Minibinder variants against bacterial elongation factor Ts

Target sequence: MEVSIEKIKILRSTTGAGMLDCKSALEEADGDVDKAVEILRKRGAIKAAKKADRATKEGIVYSYIHHNEKIGVLLLLGCETDFVARTDEFHELAKKICFQIASMNPQWISREEVPEEVINKEKEIYAEELKDSNKPENVREKIIENKLEKFFQEQCLLEQEYVFGEGEKIKDLITELVAKVGENITIAKFARFAVGE

Starting binder sequence: GYEGLSPAERAAAQLAELERMSGRELVRKYPTEHEMYEALISLIVLFEKWYPHSFSRPDKRFMRALRRVYSAWLRAAAQ

Predicted complex (target, then binder):
């Protein structure tokens, strides 16, 4: 089966995937570039999941001080080797994450880090808002569940939509780079300071 | 001026000024992507200041306008 070299070049520029991966994705997609992009993104997510438990002992510390000097961010972005840590792509990811932290003020890295006490307090608030509604219990429970989902998407960095993106979440940016470089990448910790907080 | 406006109203007014600028004017004012980013982050932070008890993000309309400014800048900067 022969695939177009020009389509392969388009796919590589769009996705950053290797030549053999782009070729096989185009073959599976019967030459449809848009389908091949989706195939590569699905494969990348699977590859990233397989690496998610690997220790990340290397990485960089990246800082951002907003020009008004009223907001500062410090990020520890982890990876497996110093080679990846030195790449422009890794630094670009760290910069994007710092911009996200500065602008969207996440409180936690992941939903797994949100204390149970905080979750239970949010649920109590949502339940009290619905106390006098005429809605059945199963409807109220679904509403509470949806409100909690929104809470995680707003307060957990990995689940936030990238502010300068087209719908991708911060975790998707990480997943894409993991798929490209073949190493696990983690947000180990961050700090944000703002004058007046 | 901006006298008597809330931080969110000031952010919206400043964003509206940027929306009226052409991409070429935006690049002239913000010659680098870093400068464009910082200007837009300043508006987000100013707008968000009025949501201290809410876990909501800035208004979808505000964010959509902000991304239009960024896109116009990006397109002009590529030339």
């Amino acid at each position: 089966m022969e695939v177009s070299i020009e389509k392969i070049k388009i796919l590589r520029s769009t996705t950053g995937a290797g030549m053999l991966d782009c070729k096989s994705a185009l073959e599976e997609a019967d030459g449809d570039v848009d389908k091949a992009v989706e195939i590569l993104r699905k494969r990348g997510a699977i590859k990233a999941a397989k690496k998610a438990d690997r220790a990340t002992k290397e990485g960089i510390v990246y800082s951002y001080i907003h020009h008004n000097e009223k907001i500062g961010v410090l990020l520890l972005l982890g990876c497996e080797t110093d080679f990846v840590a030195r790449t422009d792509e890794f630094h670009e990811l760290a910069k994007k994450i710092c911009f996200q932290i500065a602008s969207m003020n996440p409180q936690w890295i992941s939903r797994e880090e949100v204390p149970e006490e905080v979750i239970n307090k949010e649920k109590e608030i949502y339940a009290e808002e619905l106390k006098d509604s005429n809605k059945p219990e199963n409807v109220r429970e679904k509403i509470i569940e949806n409100k909690l989902e929104k809470f995680f998407q707003e307060q957990c960095l990995l689940e936030q939509e990238y502010v300068f993106g087209e719908g991708e979440k911060i975790k998707d940016l990480i997943t894409e780079l993991v798929a490209k470089v073949g190493e696990n990448i983690t947000i180990a910790k961050f700090a944000r300071f703002a004058v007046g907080e | 001026g901006y006298e008597g406006l809330s931080p969110a109203e000031r952010a919206a007014a400043q964003l509206a000024e940027l929306e009226r600028m052409s991409g070429r004017e935006l690049v002239r004012k913000y010659p680098t992507e870093h400068e464009m980013y910082e200007a837009l982050i300043s508006l987000i932070v100013l707008f968000e200041k009025w949501y201290p008890h809410s876990f909501s993000r800035p208004d979808k309309r505000f964010m959509r306008a902000l991304r239009r400014v960024y896109s116009a800048w990006l397109r002009a900067a590529a030339q």

All structures and binding effects here come from computation, not measurement.

1. Taken alone, the Ile41→His variant is predicted to bind less tightly than the running best, which is the starting design. Binder Ile41, in helix 3, packs against target His66, Phe99, Ser103 and Phe164. With histidine, no bound arrangement can be modelled reliably, so new contacts are unknown. A polar ring probably suits this largely aromatic patch poorly. Ile41 stays.

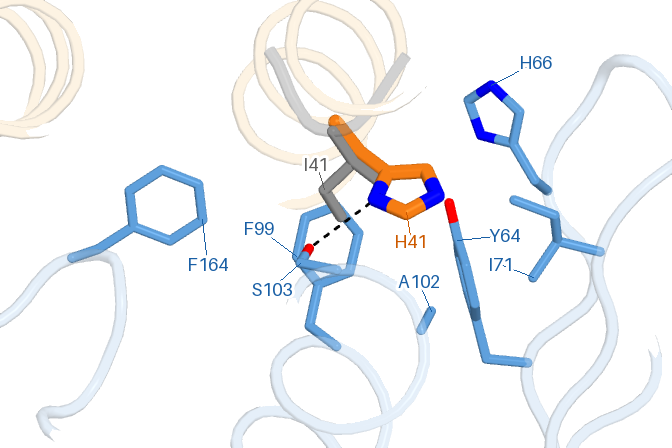
Ile41→His, with the old side chain in gray, the new one in orange, and target residues including His66, Phe99 and Phe164 in blue. Dashes in these pictures mark polar contacts in a single prediction; only those that persist from model to model count as bonds in the text.

2. Binding is evaluated for Ile41→Asn, which is predicted to hurt it. Again the binder cannot be placed with confidence. Asparagine is close to isoleucine in size, which suggests that the problem is the loss of nonpolar surface against target Phe99 and Phe164. The mutation is dropped.

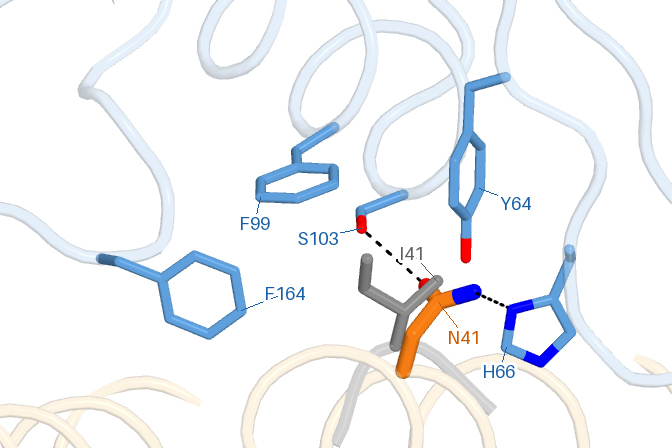
Ile41→Asn with target His66, Phe99, Ser103 and Phe164.

3. With Phe55→Ser, the binder likely ranks alongside the running best. Binder Phe55, in the loop between helices 3 and 4, rests on target Phe151 and Gln155, whereas serine only grazes target Glu154. The ring's packing appears to contribute little. The starting design remains the running best.

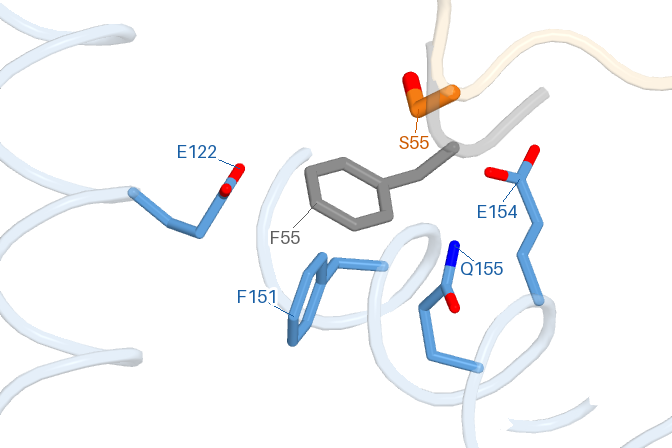
Phe55→Ser with target Phe151, Glu154 and Gln155.

4. If Ser56→Asp is applied, binding is expected to stay flat. This binder loop position goes from having no lasting target contact to forming a salt bridge with target Lys150. Charge pairs near solvent often gain little over their interactions with water, which may be the case here. Ser56 is retained.

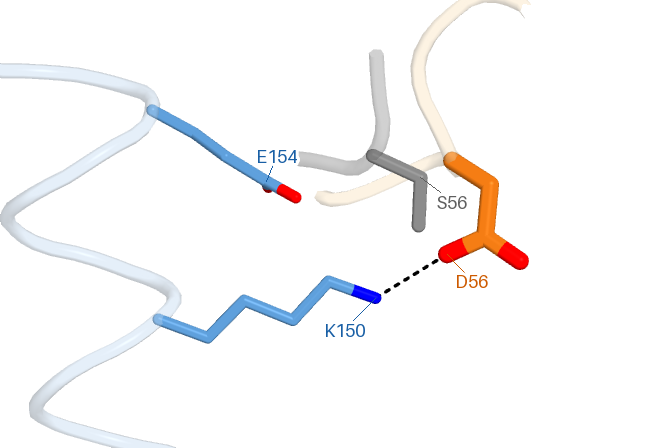
Ser56→Asp with target Lys150 and Glu154.

5. On its own, the Glu38→Thr variant is predicted to bind about as tightly as the running best. Binder Glu38, in helix 3, hydrogen-bonds to target Tyr64 and the His67 backbone, and lies against Tyr64, His66 and His67. Threonine keeps only the Tyr64 packing, and binder His34 loses contact with target Phe99. The glutamate's hydrogen bonds seem dispensable, but the mutation is not carried forward.

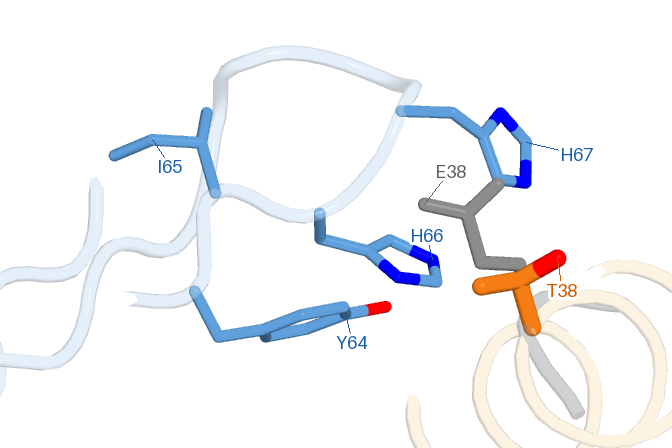
Glu38→Thr with target Tyr64, His66 and His67.

6. Evaluation of Phe55→Thr indicates that it neither helps nor hurts computed binding. In the binder loop, the ring's packing against target Phe151 and Gln155 gives way to glancing contact with Glu154 and Gln155. Binder Glu38 also loses its hydrogen bond to the target His67 backbone. As with serine, a small polar residue is tolerated. The running best is unchanged.

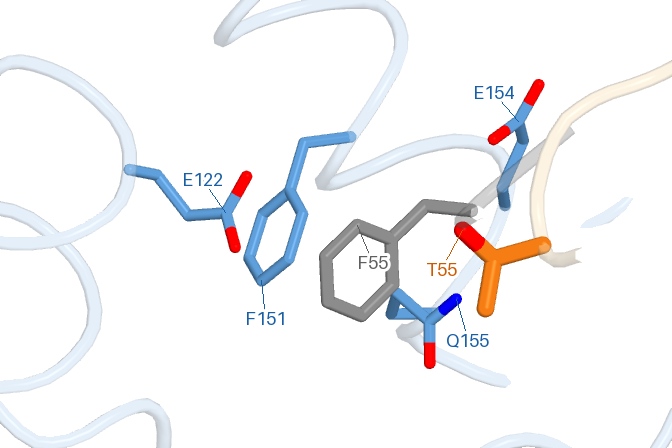
Phe55→Thr with target Phe151, Glu154 and Gln155.

7. With Glu48→Arg, the binder is predicted to rank far above the running best. Binder Glu48, in helix 3, has no persistent target contact, while arginine lies against target Met104. Binder Ile44 and Met63 both gain packing with target Val163, although binder Ile41 leaves target Ser103 and binder Phe55 leaves target Gln155. Arginine's long hydrocarbon stem plausibly suits methionine, and removing a negative charge near target Glu154 may also help. This design becomes the running best.

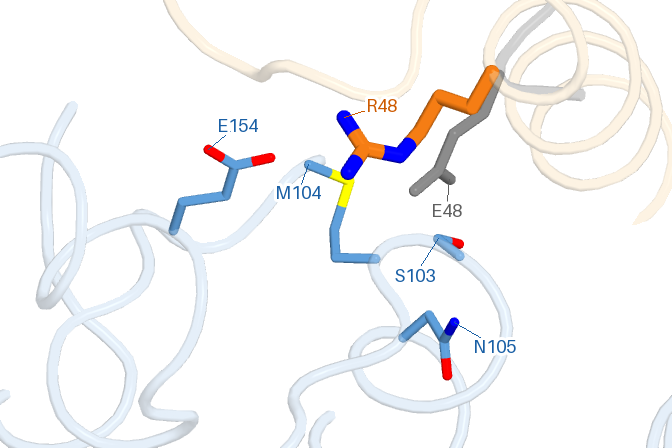
Glu48→Arg with target Ser103, Met104, Asn105 and Glu154.

8. If Ser42→Asp is introduced, predicted binding holds level. Binder Ser42, in helix 3, hydrogen-bonds to target His66 and His67. Aspartate preserves those bonds and adds packing against His67. Binder Ile41 regains target Ser103, while binder Ile44 loses target Val163. Either small polar side chain seems to satisfy the histidines, and Ser42 stays.

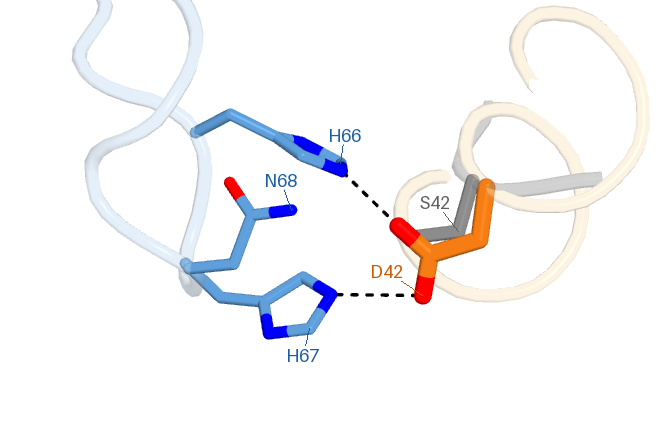
Ser42→Asp with target His66, His67 and Asn68.

9. Taken alone, the Arg48→Lys variant is expected to bind about as tightly as the running best. Lysine rests on target Met104 just as arginine does. This supports the reading that binder position 48 benefits from a long, positively charged side chain, with no special need for arginine's guanidinium group. Arg48 is kept.

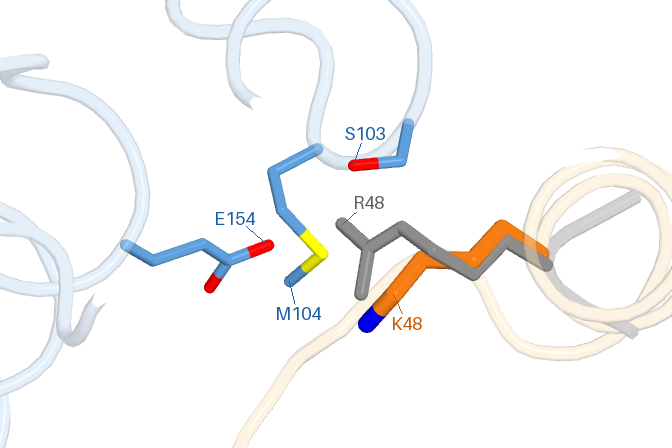
Arg48→Lys with target Ser103, Met104 and Glu154.

10. Binding is evaluated for Asp59→Phe, which is predicted to help greatly. Binder Asp59, in helix 4, makes no stable contact with the target, whereas phenylalanine packs against target Met104. Binder His34 also gains contact with target Tyr64, and binder Arg48 gains a hydrogen bond to the target Ser103 backbone. An aromatic ring is a good partner for methionine, and covering more of that nonpolar side chain probably explains the gain. This design, carrying Arg48 and Phe59, becomes the running best.

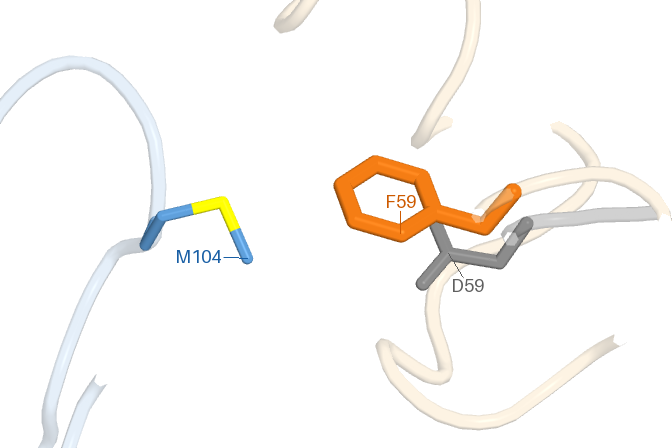
Asp59→Phe with target Met104.

11. With Ser71→Arg, the binder likely ranks level with the running best. Binder Ser71, in helix 4, does not consistently touch the target, and the longer arginine reaches target Glu166 to form a salt bridge. As at binder position 56, an added charge pair brings no clear predicted benefit. The mutation is not kept.

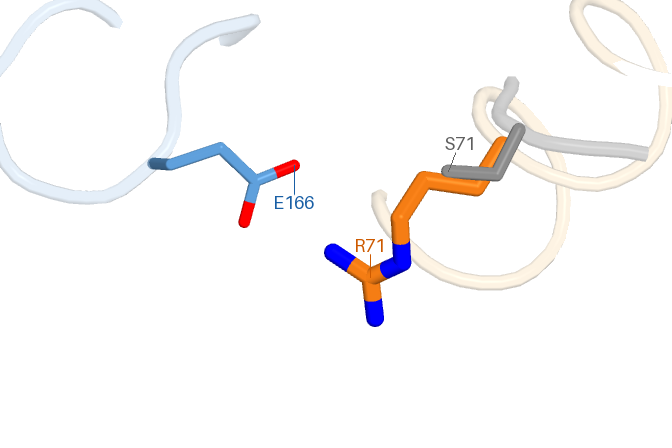
Ser71→Arg with target Glu166.

12. If Ser54→His is applied, computed binding stays about the same. Binder Ser54, in the loop, only brushes target Met104 and Glu154. Histidine packs against both and against target Gln160, and its backbone hydrogen-bonds to Glu154. Binder Ile41 gains contact with target Ser103, but binder Arg48 loses its bond to that residue's backbone. The richer contacts do not explain the flat result. Ser54 remains.

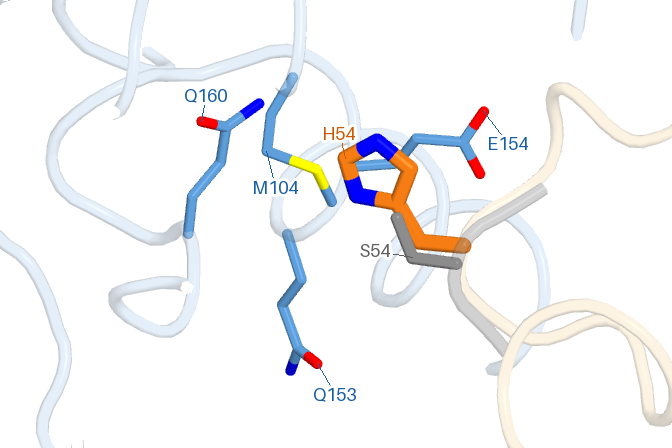
Ser54→His with target Met104, Glu154 and Gln160.

13. By itself, the Tyr37→Ile variant is predicted to bind more tightly than the running best. In binder helix 3, both side chains lie against target Phe99 and Phe164. A close approach of like charges, between binder Glu33 and target Glu92, disappears, as does the bond from binder Arg48 to the target Ser103 backbone. The compact isoleucine may fit the rings better, and reduced repulsion may contribute. Ile37 joins Arg48 and Phe59 in the running best.

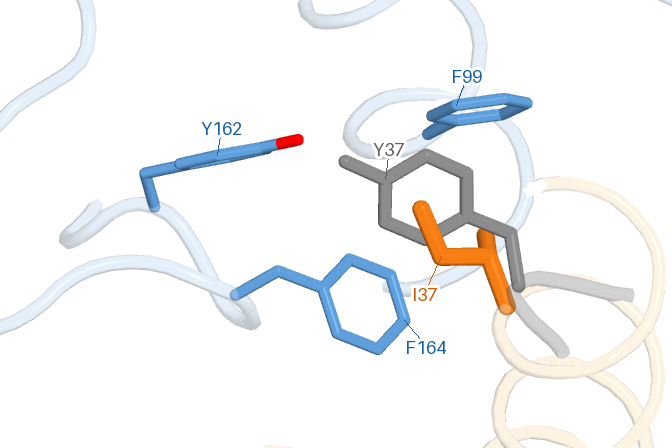
Tyr37→Ile with target Phe99, Tyr162 and Phe164.

14. Binding is evaluated for Arg67→Met, which has no clear predicted effect. Binder Arg67, in helix 4, forms a salt bridge with target Glu161 and a hydrogen bond to the Val163 backbone. Methionine instead packs against target Phe164, as binder Ile44 now does too. Target Glu154 gains a salt bridge with binder Arg48 and a bond to the binder Ser54 backbone, but loses its bond to binder His53 and its packing with Ser54. These exchanges may roughly cancel. Arg67 stays.

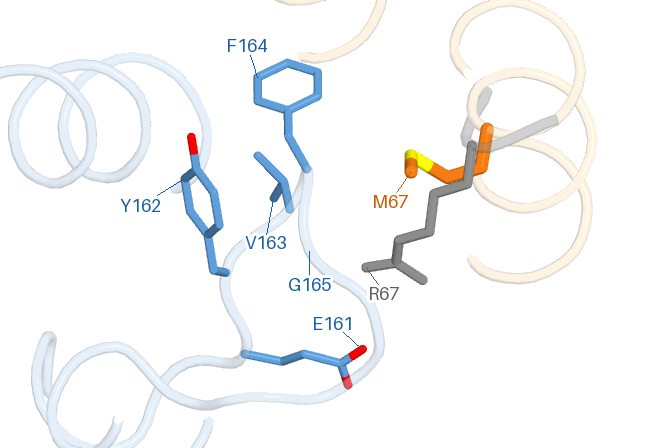
Arg67→Met with target Glu161, Val163 and Phe164.

15. With Ile44→Glu, the binder likely ranks below the running best. Binder Ile44, in helix 3, sits against target Ser103 and Val163. Glutamate keeps the Ser103 contact and adds a hydrogen bond there, but gives up Val163. Binder Ile41 loses target Tyr64, and the binder Ser54 backbone replaces His53 in bonding to target Glu154. The new bond to Ser103 probably cannot repay the lost nonpolar packing and the partial burial of a charge. Ile44 is retained.

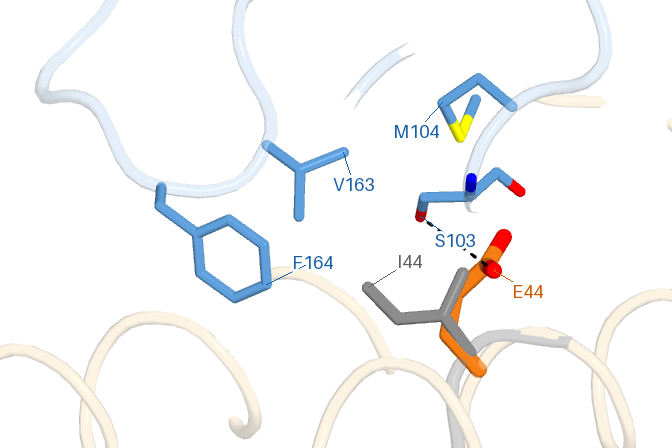
Ile44→Glu with target Ser103, Met104, Val163 and Phe164.

16. If Ile41→Tyr is applied, predicted binding falls sharply. Binder Ile41 contacts target Tyr64, His66, Phe99 and Phe164 in the running best. Tyrosine keeps the phenylalanines but trades Tyr64 and His66 for Ser103 and Val163. Binder His34 loses target Tyr64, and binder Glu38 and His53 lose hydrogen bonds to the target, while binder Arg48 and Ser54 gain them. The bulky ring may shift helix 3 out of place. Together with histidine and asparagine, this suggests that the site needs a side chain both compact and nonpolar. Ile41 stays.

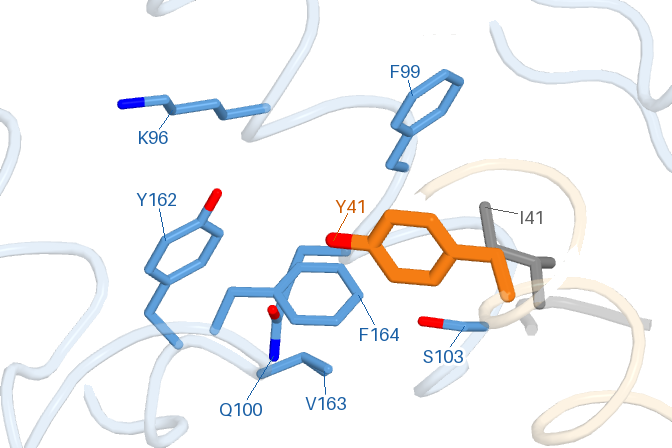
Ile41→Tyr with target Phe99, Ser103, Val163 and Phe164.

17. Taken alone, the Phe55→Tyr variant is modelled as binding about as tightly as the running best. In this background, binder Phe55 rests on target Lys150 and Gln153. Tyrosine keeps only Lys150, and binder Ser54 loses its packing with target Glu154. Like serine and threonine, tyrosine points to a permissive loop position. The mutation is not carried forward.

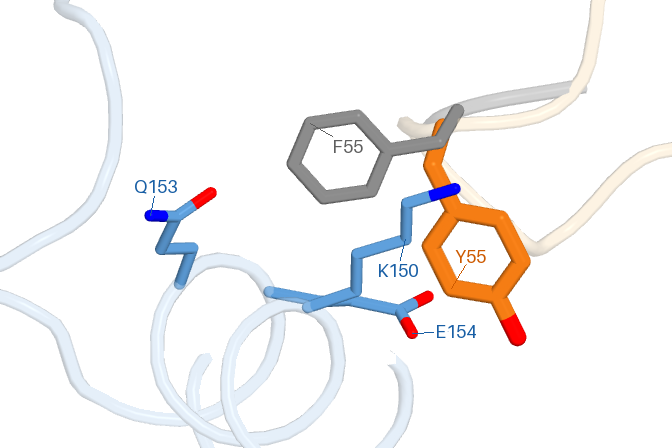
Phe55→Tyr with target Lys150, Gln153 and Glu154.

The best design overall is design 13, which combines Tyr37→Ile, Glu48→Arg and Asp59→Phe. It is predicted to bind far better than the starting design, and its interface is modelled with confidence.

Final binder sequence: GYEGLSPAERAAAQLAELERMSGRELVRKYPTEHEMIEALISLIVLFRKWYPHSFSRPFKRFMRALRRVYSAWLRAAAQ

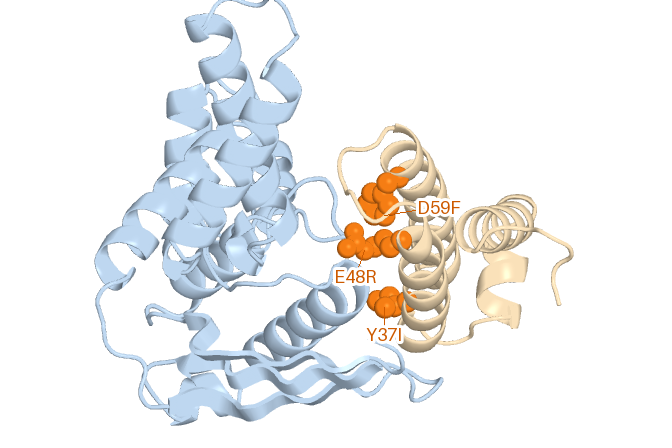
The whole final complex, with the target in pale blue, the binder in pale orange, and side chains that differ from the start as orange spheres.

The predictions favor a binder whose helix 3 presents compact, nonpolar side chains to the target patch around Phe99, Ser103, Val163 and Phe164. Isoleucine is the preferred residue among those tried at binder positions 37, 41 and 44. Binder Leu40, Met63, Leu66 and Tyr70 also cover this patch, though no mutation tests them. The largest predicted gains both involve target Met104, which is best served by a long, positively charged residue at binder position 48, either arginine or lysine, and by phenylalanine at position 59.

The predictions disfavor polar or bulky replacements at binder position 41, a negative charge at 44, and a return to acidic residues at 48 or 59. Binder positions 38, 42 and 67 and loop positions 54 and 55 tolerate the alternatives tried, and extra salt bridges from positions 56 and 71 make little difference. The modelled results thus favor well-fitted packing on the target's nonpolar side chains over added polar contacts around them.